User: The target is a bacterial peptidase A2 domain-containing protein.

Target sequence: MQFIEHDGLIFIPITLGYNSKSYQVTDCILDTGSAGTIIDVDLIGFNPKIPGILKRLHGIGGHQDVVAQQVDFIKIENCRLENILVEFGDLKNSYGIKGILGTNLLRFMNFYLNFNQREIEFFFNE

Starting binder: MRAFFIFLDVDDDEDDEDEREVIKLLRRLLRGPRDPFRFRFEDRYYEVVLDESGDLHIYELKSVPQ

Modelled complex:
């Protein structure tokens, strides 16, 4: 697929399955330096009946509070991943970033980056 | 049970800003009066409720022997 590069960041779209609904999240960054996958809280209708984990994530720019819940699935291109823990946090001051795709998700895929063509391909490790 | 803020189990006034960040997140998630939301933080369990007045109530849940 083609990716968008802006300010040195790689933006790719995903589909989030959450609470029996499907969400298209187009402004997610690929971030191999992040352990978790974060989605902006304002993108979904939060379901309080799903148990959660409150976490404080630390980074170079400070900290970010999130509520983690297991989602129905994450889909990137042709790869559908289930049993993924997603961290919901406030990303309103993150310059249009609506999601951060971290290694908790990325470790289950192989992907090939071609910066000259602005192309990325995803496929399962199996 | 009293309401607890997860990051204000401390004696320092500077933790009030950390508490405000957690409260803002929970308000954004709940968006109005809803069923209680139960969550874990640092091996303790909590329940949060947003009431009709817009006030957030956080309670620590104690373990009950089985």
């Amino acid at each position: 697929m083609q990716f968008i590069e802006h300010d040195g960041l790689i933006f790719i779209p995903i589909t989030l399955g959450y609470n029996s609904k499907s969400y298209q999240v187009t402004d997610c960054i690929l971030d191999t330096g992040s352990a978790g996958t974060i989605i902006d809280v304002d993108l979904i209708g939060f379901n309080p009946k799903i148990p959660g984990i409150l976490k404080r994530l630390h980074g170079i720019g400070g900290h970010q509070d999130v509520v983690a819940q297991q989602v129905d699935f994450i889909k990137i291109e042709n790869c559908r991943l289930e049993n993924i823990l997603v961290e919901f946090g406030d990303l309103k001051n993150s310059y249009g970033i609506k999601g951060i795709l971290g290694t908790n998700l990325l470790r289950f895929m192989n992907f090939y980056l071609n910066f000259n063509q602005r192309e990325i391909e995803f496929f399962f490790n199996e | 049970m009293r309401a607890f803020f997860i990051f204000l189990d401390v004696d320092d006034d500077e933790d009030d800003e950390d508490e405000r960040e957690v409260i803002k997140l929970l308000r954004r998630l709940l968006r109005g009066p809803r069923d209680p939301f139960r969550f874990r933080f640092e091996d303790r369990y909590y329940e949060v409720v947003l009431d009709e007045s817009g006030d957030l109530h956080i309670y620590e849940l104690k373990s009950v022997p089985q």

Expert: All structures and binding changes here come from computer predictions, not from laboratory measurements.

User: The first variant combines R38A and F39Q in the binder's first strand. R38 makes a backbone hydrogen bond with target G52, and F39 rests against target G52 and L54. How does it fare?

Expert: The calculation strongly disfavors it and finds no reliable bound arrangement. Alanine can still make a backbone bond, so the likelier problem is polar glutamine replacing a ring beside a hydrophobic target residue. The starting design remains the template, the best design so far.

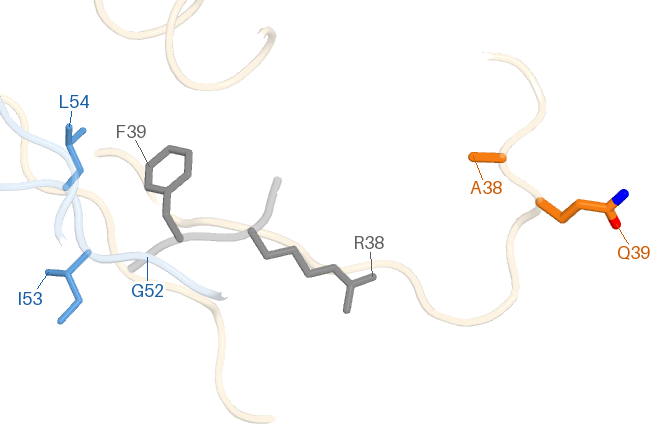
F39Q and R38A overlaid on the template's pose near target G52, I53 and L54, with old side chains gray, new ones orange and target residues blue. These views use one predicted model apiece and draw its polar contacts as dashes; the text goes by what most predictions agree on, which may be fewer bonds.

User: What about L29M with R31N? L29, in the first helix, touches target V41, F46 and V67, while loop residue R31 forms a salt bridge with target D42.

Expert: This pair is disfavored, so the template stays. M29 reaches the same hydrophobic residues, but N31 has no lasting contact with the target. Losing the salt bridge may matter, or methionine may fit less well.

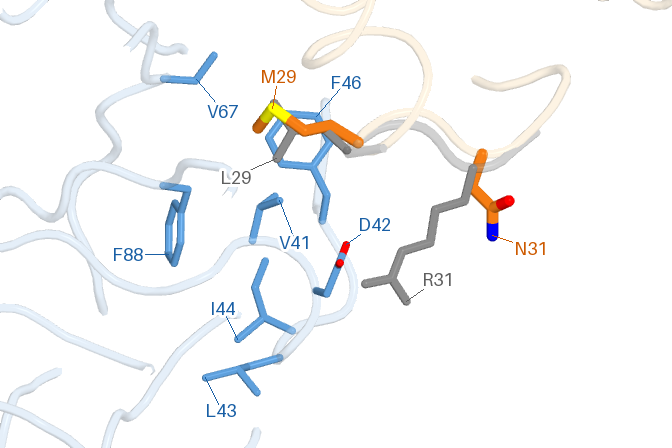
L29M and R31N with target V41, D42, F46 and V67.

User: Next are E21K and F37E. Helix residue E21 hydrogen-bonds to target H63 and lies near the like-charged target D65. Strand residue F37 contacts target F46, P48, G52 and V67.

Expert: The calculation comes out heavily against this variant, and neither substitution is kept. The binder has no dependable placement. Putting a carboxylate into the nonpolar site of F37 is probably costly, though the charge reversal at position 21 could contribute.

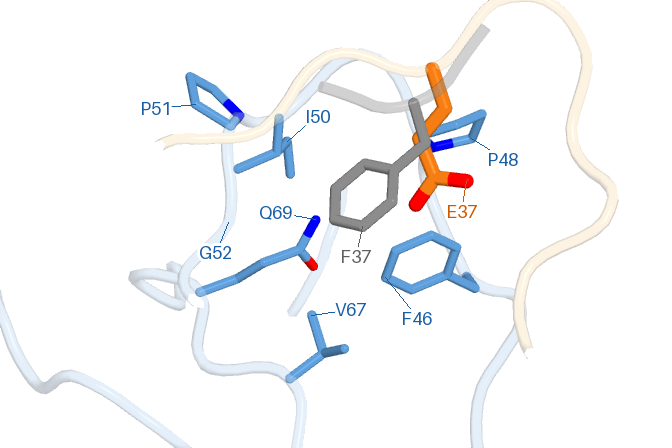
F37E overlaid on the template's pose among target F46, P48, G52 and V67.

User: How about V22I and L25F, both in the helix? V22 sits against target L54, and L25 against target D65 and V66.

Expert: These are favored, and the variant becomes the template. F25 keeps the leucine's contacts and adds target L54, V67 and G89, whereas I22 only grazes target L54, R56 and D65. Elsewhere, binder F37 gains target P51, and binder F39 loses target G52. The broad ring probably covers this surface better than leucine does, although the substitutions are not separated here.

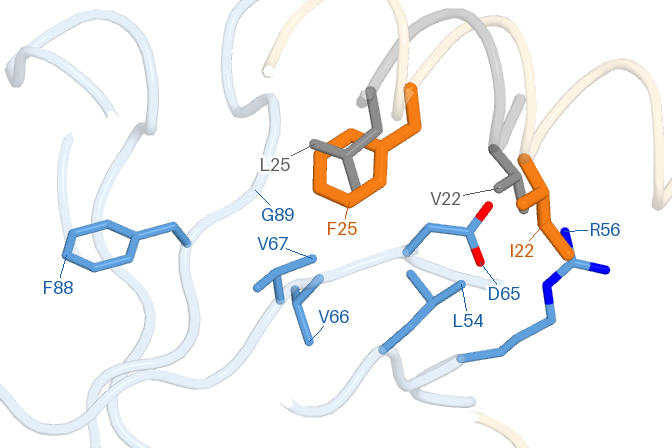
L25F and V22I with target L54, R56, D65, V66, V67 and G89.

User: Take L29W, P36I and R40Y. L29 occupies the target's V41, F46 and V67 patch, and loop residue P36 brushes target P48. Strand residue R40 touches target I53 and makes backbone hydrogen bonds with target G52 and L54.

Expert: The combination is strongly disfavored and set aside. No trustworthy complex emerges. Tryptophan may be too bulky for the patch, and removing proline could alter the loop leading into the strand.

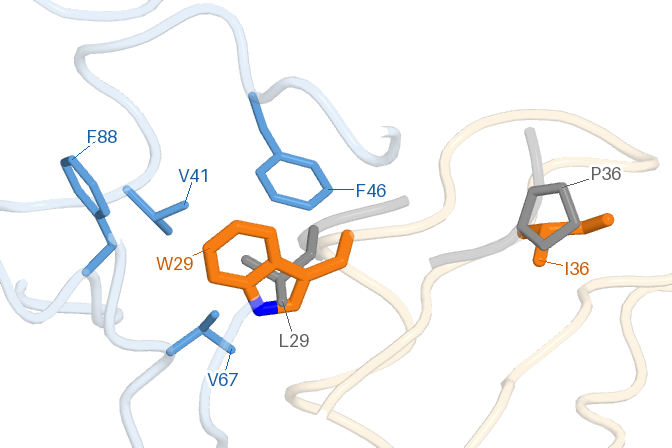
L29W and P36I, shown with target V41, F46, V67 and F88.

User: What happens with D18E, F25L and F37L? Helix residue D18 forms a salt bridge with target R56. F25 spans target L54, D65, V66, V67 and G89, and F37 covers target F46, P48, P51, G52 and V67.

Expert: The calculation disfavors this by a wide margin, leaving the template unchanged. E18 preserves the salt bridge, but L25 reaches only target D65 and V66, and L37 only target F46 and P48. Binder F39 regains target G52. The leucines are hydrophobic too, so the loss likely reflects the size and flat shape of the rings they replace.

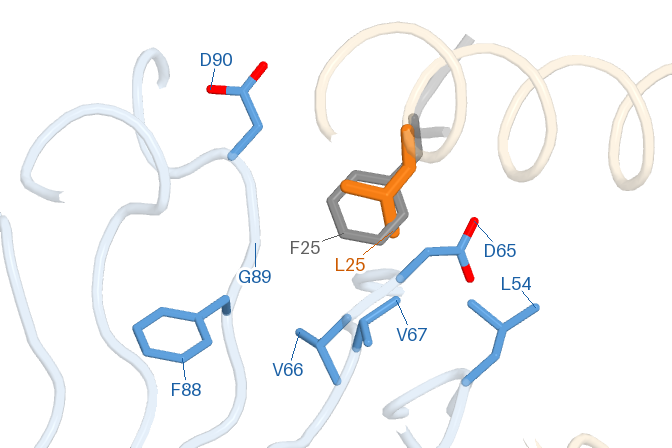
F25L beside target L54, D65, V66, V67 and G89.

User: And R40A with S53N? R40 has its backbone bonds and its contact with target I53, while binder loop residue S53 has no regular target partner.

Expert: The calculation is essentially indifferent, and the template stands. A40 loses target I53 but still bonds to the backbone of target G52 and L54, and N53 makes no lasting contact. Position 40 seems to contribute mainly through strand pairing, which needs no long side chain.

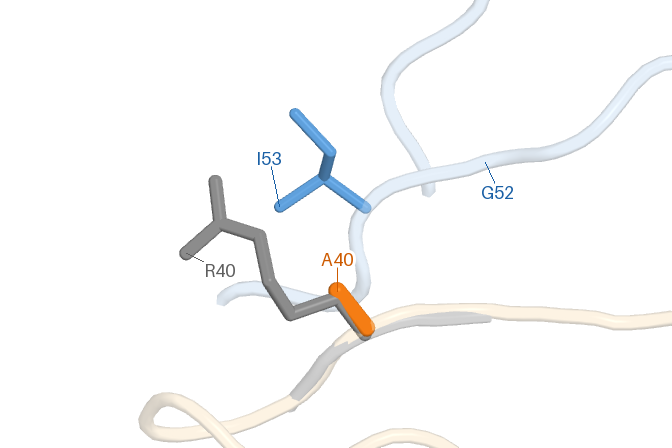
R40A next to target G52 and I53.

User: Suppose F25L comes with R40V. F25 covers the target surface from L54 to G89, and R40 lies along target G52, I53 and L54.

Expert: That variant is disfavored and is not kept. L25 again touches only target D65 and V66, while V40 retains the backbone bonds without target I53. Binder I22 settles against target L54, and binder F37 loses target P51. Since alanine is tolerated at position 40, the missing ring at position 25 is the likelier cause.

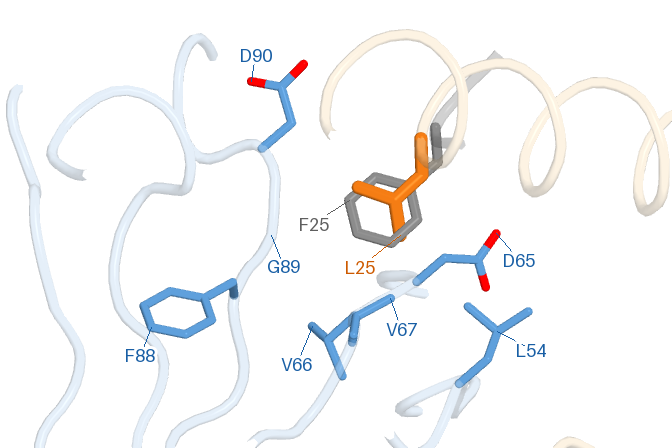
F25L with target L54, D65, V66, V67 and G89.

User: What of L29V and R40M? L29 contacts target V41, F46 and V67, and R40 pairs with the target strand beside I53.

Expert: The pair is neither favored nor disfavored, so the template holds. V29 touches only target F46, while M40 keeps both the backbone bonds and target I53. Position 29 apparently tolerates a smaller aliphatic side chain, at least alongside M40.

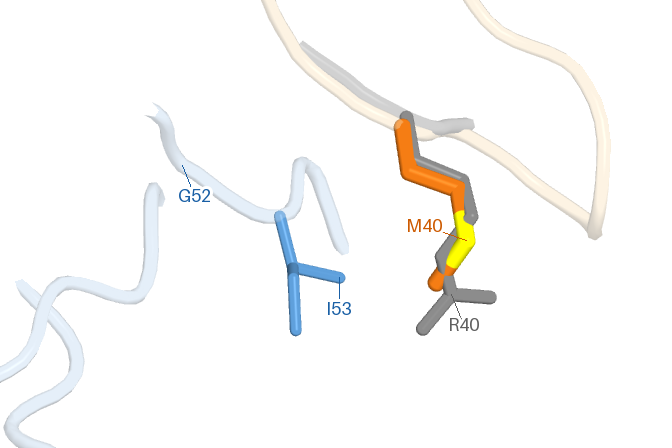
R40M next to target G52 and I53.

User: Consider E21G, F37I and R38L. In this template, E21 has a salt bridge with target R56 as well as its bond to target H63. F37 fills the site around target F46 and P48, and R38 bonds to the backbone of target G52.

Expert: This set is strongly disfavored and is dropped. The prediction cannot place the binder with confidence. Glycine removes polar contacts and may loosen the helix, while branched isoleucine probably cannot cover what the ring covers.

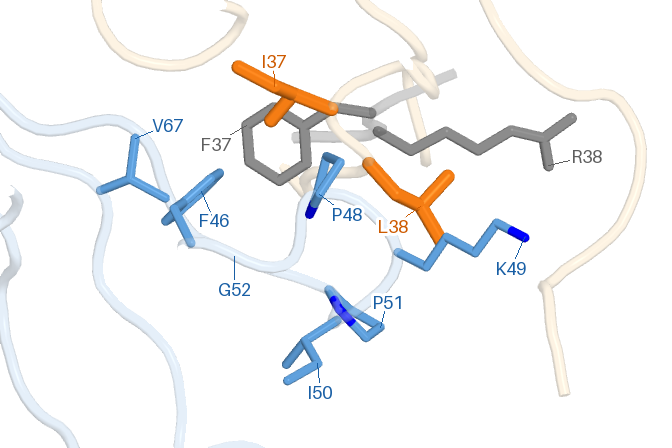
F37I and R38L near target F46, P48, P51, G52 and V67.

User: How do R28I, L29R and L30F do in the helix? R28 forms salt bridges with target D42 and D90, near the like-charged target K92. L29 sits on the hydrophobic patch, and L30 touches target F46.

Expert: The calculation weighs heavily against them, and the template is retained. With no credible pose, the cause is uncertain, but a charged arginine facing target V41, F46 and V67 is a plausible one.

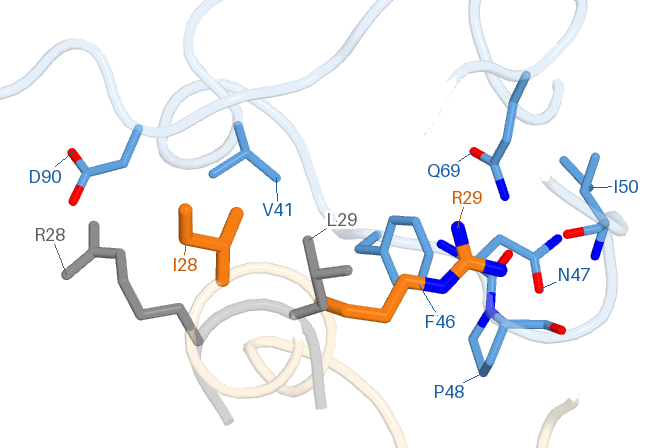
L29R and R28I overlaid on the template's pose near target V41, F46 and D90.

User: What about R28S with F39Y? R28 bridges to target D42 and D90, and F39 leans on target L54.

Expert: The result is about even, so nothing is carried forward. S28 has no persistent target contact, and Y39 still meets target L54. The salt bridges appear dispensable here, perhaps because water competes for such charges, and tyrosine preserves the aromatic face.

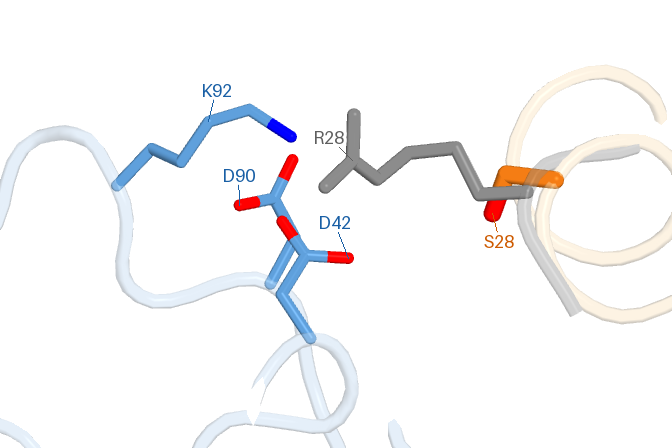
R28S with target D42, D90 and K92.

User: Next come R31K, D35Q and F37S. R31 has no lasting target contact in this template, loop residue D35 forms a salt bridge with target K49, and F37 sits among target F46, P48, P51, G52 and V67.

Expert: These are strongly disfavored and are left behind. No convincing bound structure is found. Small, polar serine would leave the ring's site largely empty, which is the likeliest explanation, although the D35 charge disappears too.

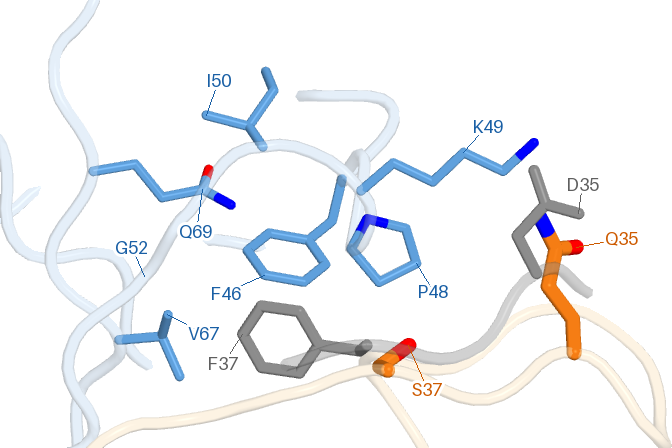
F37S and D35Q near target F46, P48, K49, G52 and V67.

User: And F41Y with S53N? Binder F41, in the first strand, touches target L54, while binder S53 has no steady partner.

Expert: The calculation shows no real preference, and the template stays. Y41 maintains the contact with target L54, and N53 again adds none. There seems to be room for the extra hydroxyl, but no benefit from it.

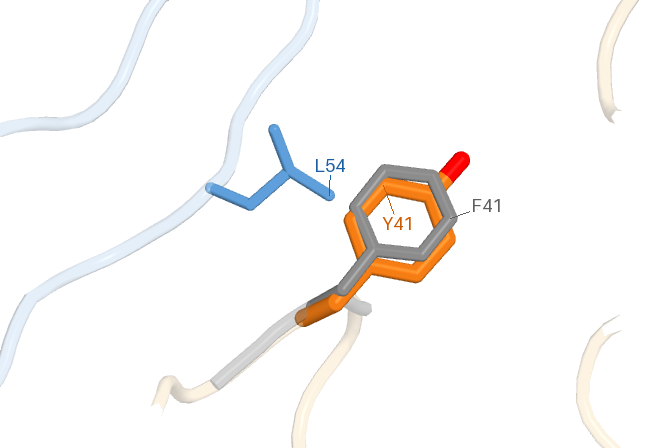
F41Y beside target L54.

User: What do L29Y and L30K do? L29 meets target V41, F46 and V67, and L30 also meets target F46.

Expert: They are disfavored by a large margin, so both leucines remain. The complex is too uncertain to read contacts from. Tyrosine may crowd the patch, as tryptophan might, while lysine brings charge next to a hydrophobic surface.

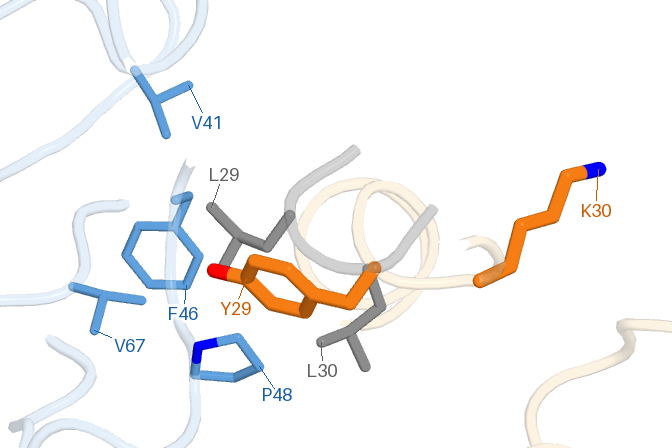
L29Y and L30K with target V41, F46, P48 and V67.

User: Take R28K, P33K and V48A. R28 pairs with target D42 and D90. Neither binder P33, in the loop, nor binder V48, in the second strand, has a lasting target contact.

Expert: The calculation favors this variant, which becomes the template. K28 keeps the salt bridges and is no longer close to target K92. K33 lies against target F46 and P48, presumably through its aliphatic stem, and A48 makes no steady contact. Binder L30 and D35 gain target P48, although D35 loses its salt bridge and binder F25 loses target V67. Closer loop packing and less repulsion could both help, but no single substitution can be credited.

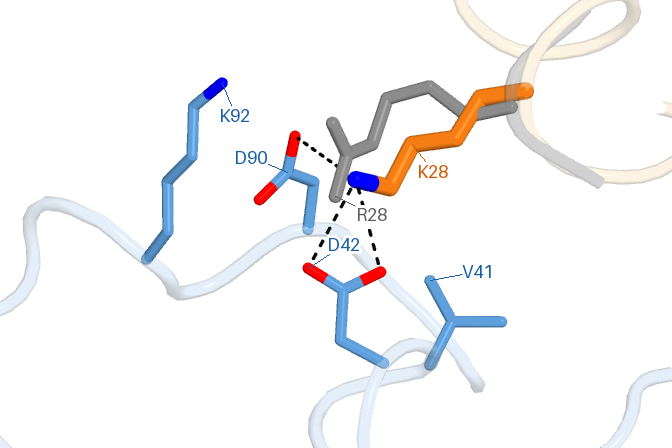
R28K with target V41, D42, D90 and K92.

User: How about K33H and R38F? K33 rests on target F46 and P48, and R38 makes its backbone bond with target G52.

Expert: The calculation finds little difference, and the template is kept. H33 touches target P48 and hydrogen-bonds to the backbone of target F46, while binder D35 loses target P48. F38 preserves the strand bond, suggesting that the side chain there matters little.

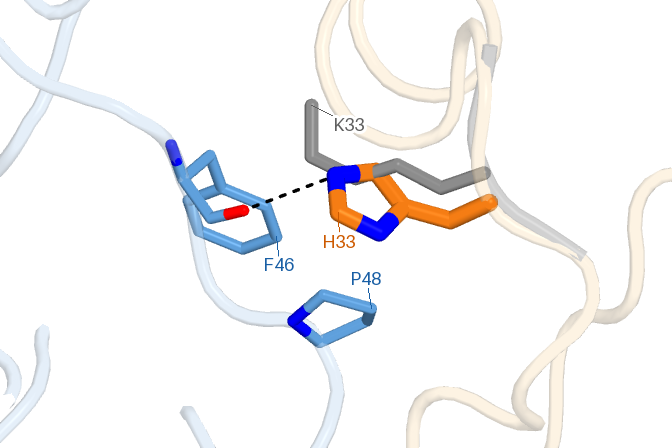
K33H beside target F46 and P48.

User: What about I22E, F25Q and D35Q? I22 skims target L54, R56 and D65. F25 contacts target L54, D65, V66 and G89, and D35 touches target P48 and K49.

Expert: This variant is strongly disfavored and is not adopted. Q25 reaches only target D65, while Q35 keeps the loop contacts. E22 makes a backbone hydrogen bond with target D65 but sits near its negative charge. It also forms a salt bridge with target R56, while binder D18 and E21 lose theirs. The new bridge thus seems only to displace others, and the ring's coverage is gone.

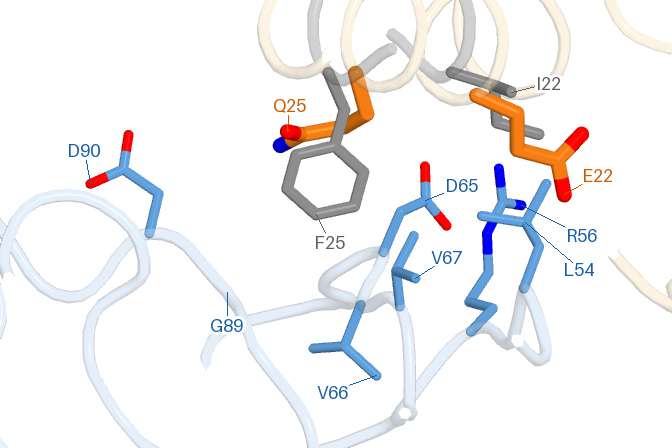
F25Q and I22E with target L54, R56, D65, V66 and G89.

User: Which design is best overall, and what does this target want from a binder?

Expert: The best carries V22I, L25F, R28K, P33K and V48A. The calculation strongly favors it over the start and models its interface with confidence.

Final binder: MRAFFIFLDVDDDEDDEDEREIIKFLRKLLRGKRDPFRFRFEDRYYEAVLDESGDLHIYELKSVPQ

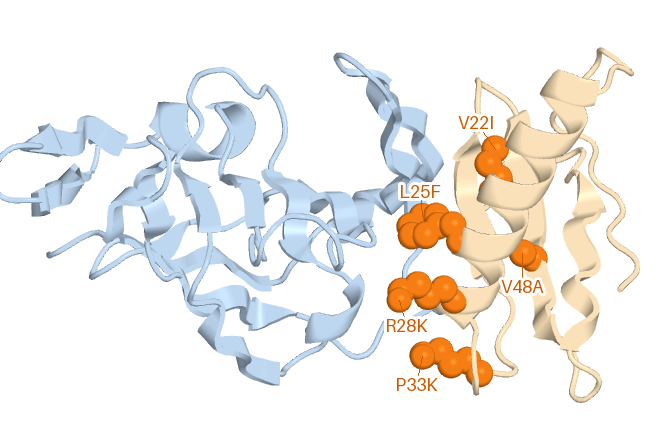
The whole final complex, with the target pale blue, the binder pale orange and side chains that differ from the start as orange spheres.

The predictions favor phenylalanine at binder position 25, over target L54, D65, V66 and G89, and at position 37, among target F46, P48, P51, G52 and V67. Every variant that removes either ring is disfavored, though each includes other substitutions. Position 29 suits a modest aliphatic residue, leucine or valine, facing the target's V41, F46 and V67 patch.

Binder positions 38 and 40 pair with the target strand through their backbones and accept varied side chains, while 39 and 41 take phenylalanine or tyrosine against target L54. Lysine or histidine at 33 engages target F46 and P48, with L30 alongside. Binder D18 and E21 complement target R56, and K28 complements target D42 and D90, though a charge at 28 appears optional.

The predictions argue against smaller or polar residues at 25 and 37, bulky or charged residues at 29, and an added acid at 22 that competes for target R56.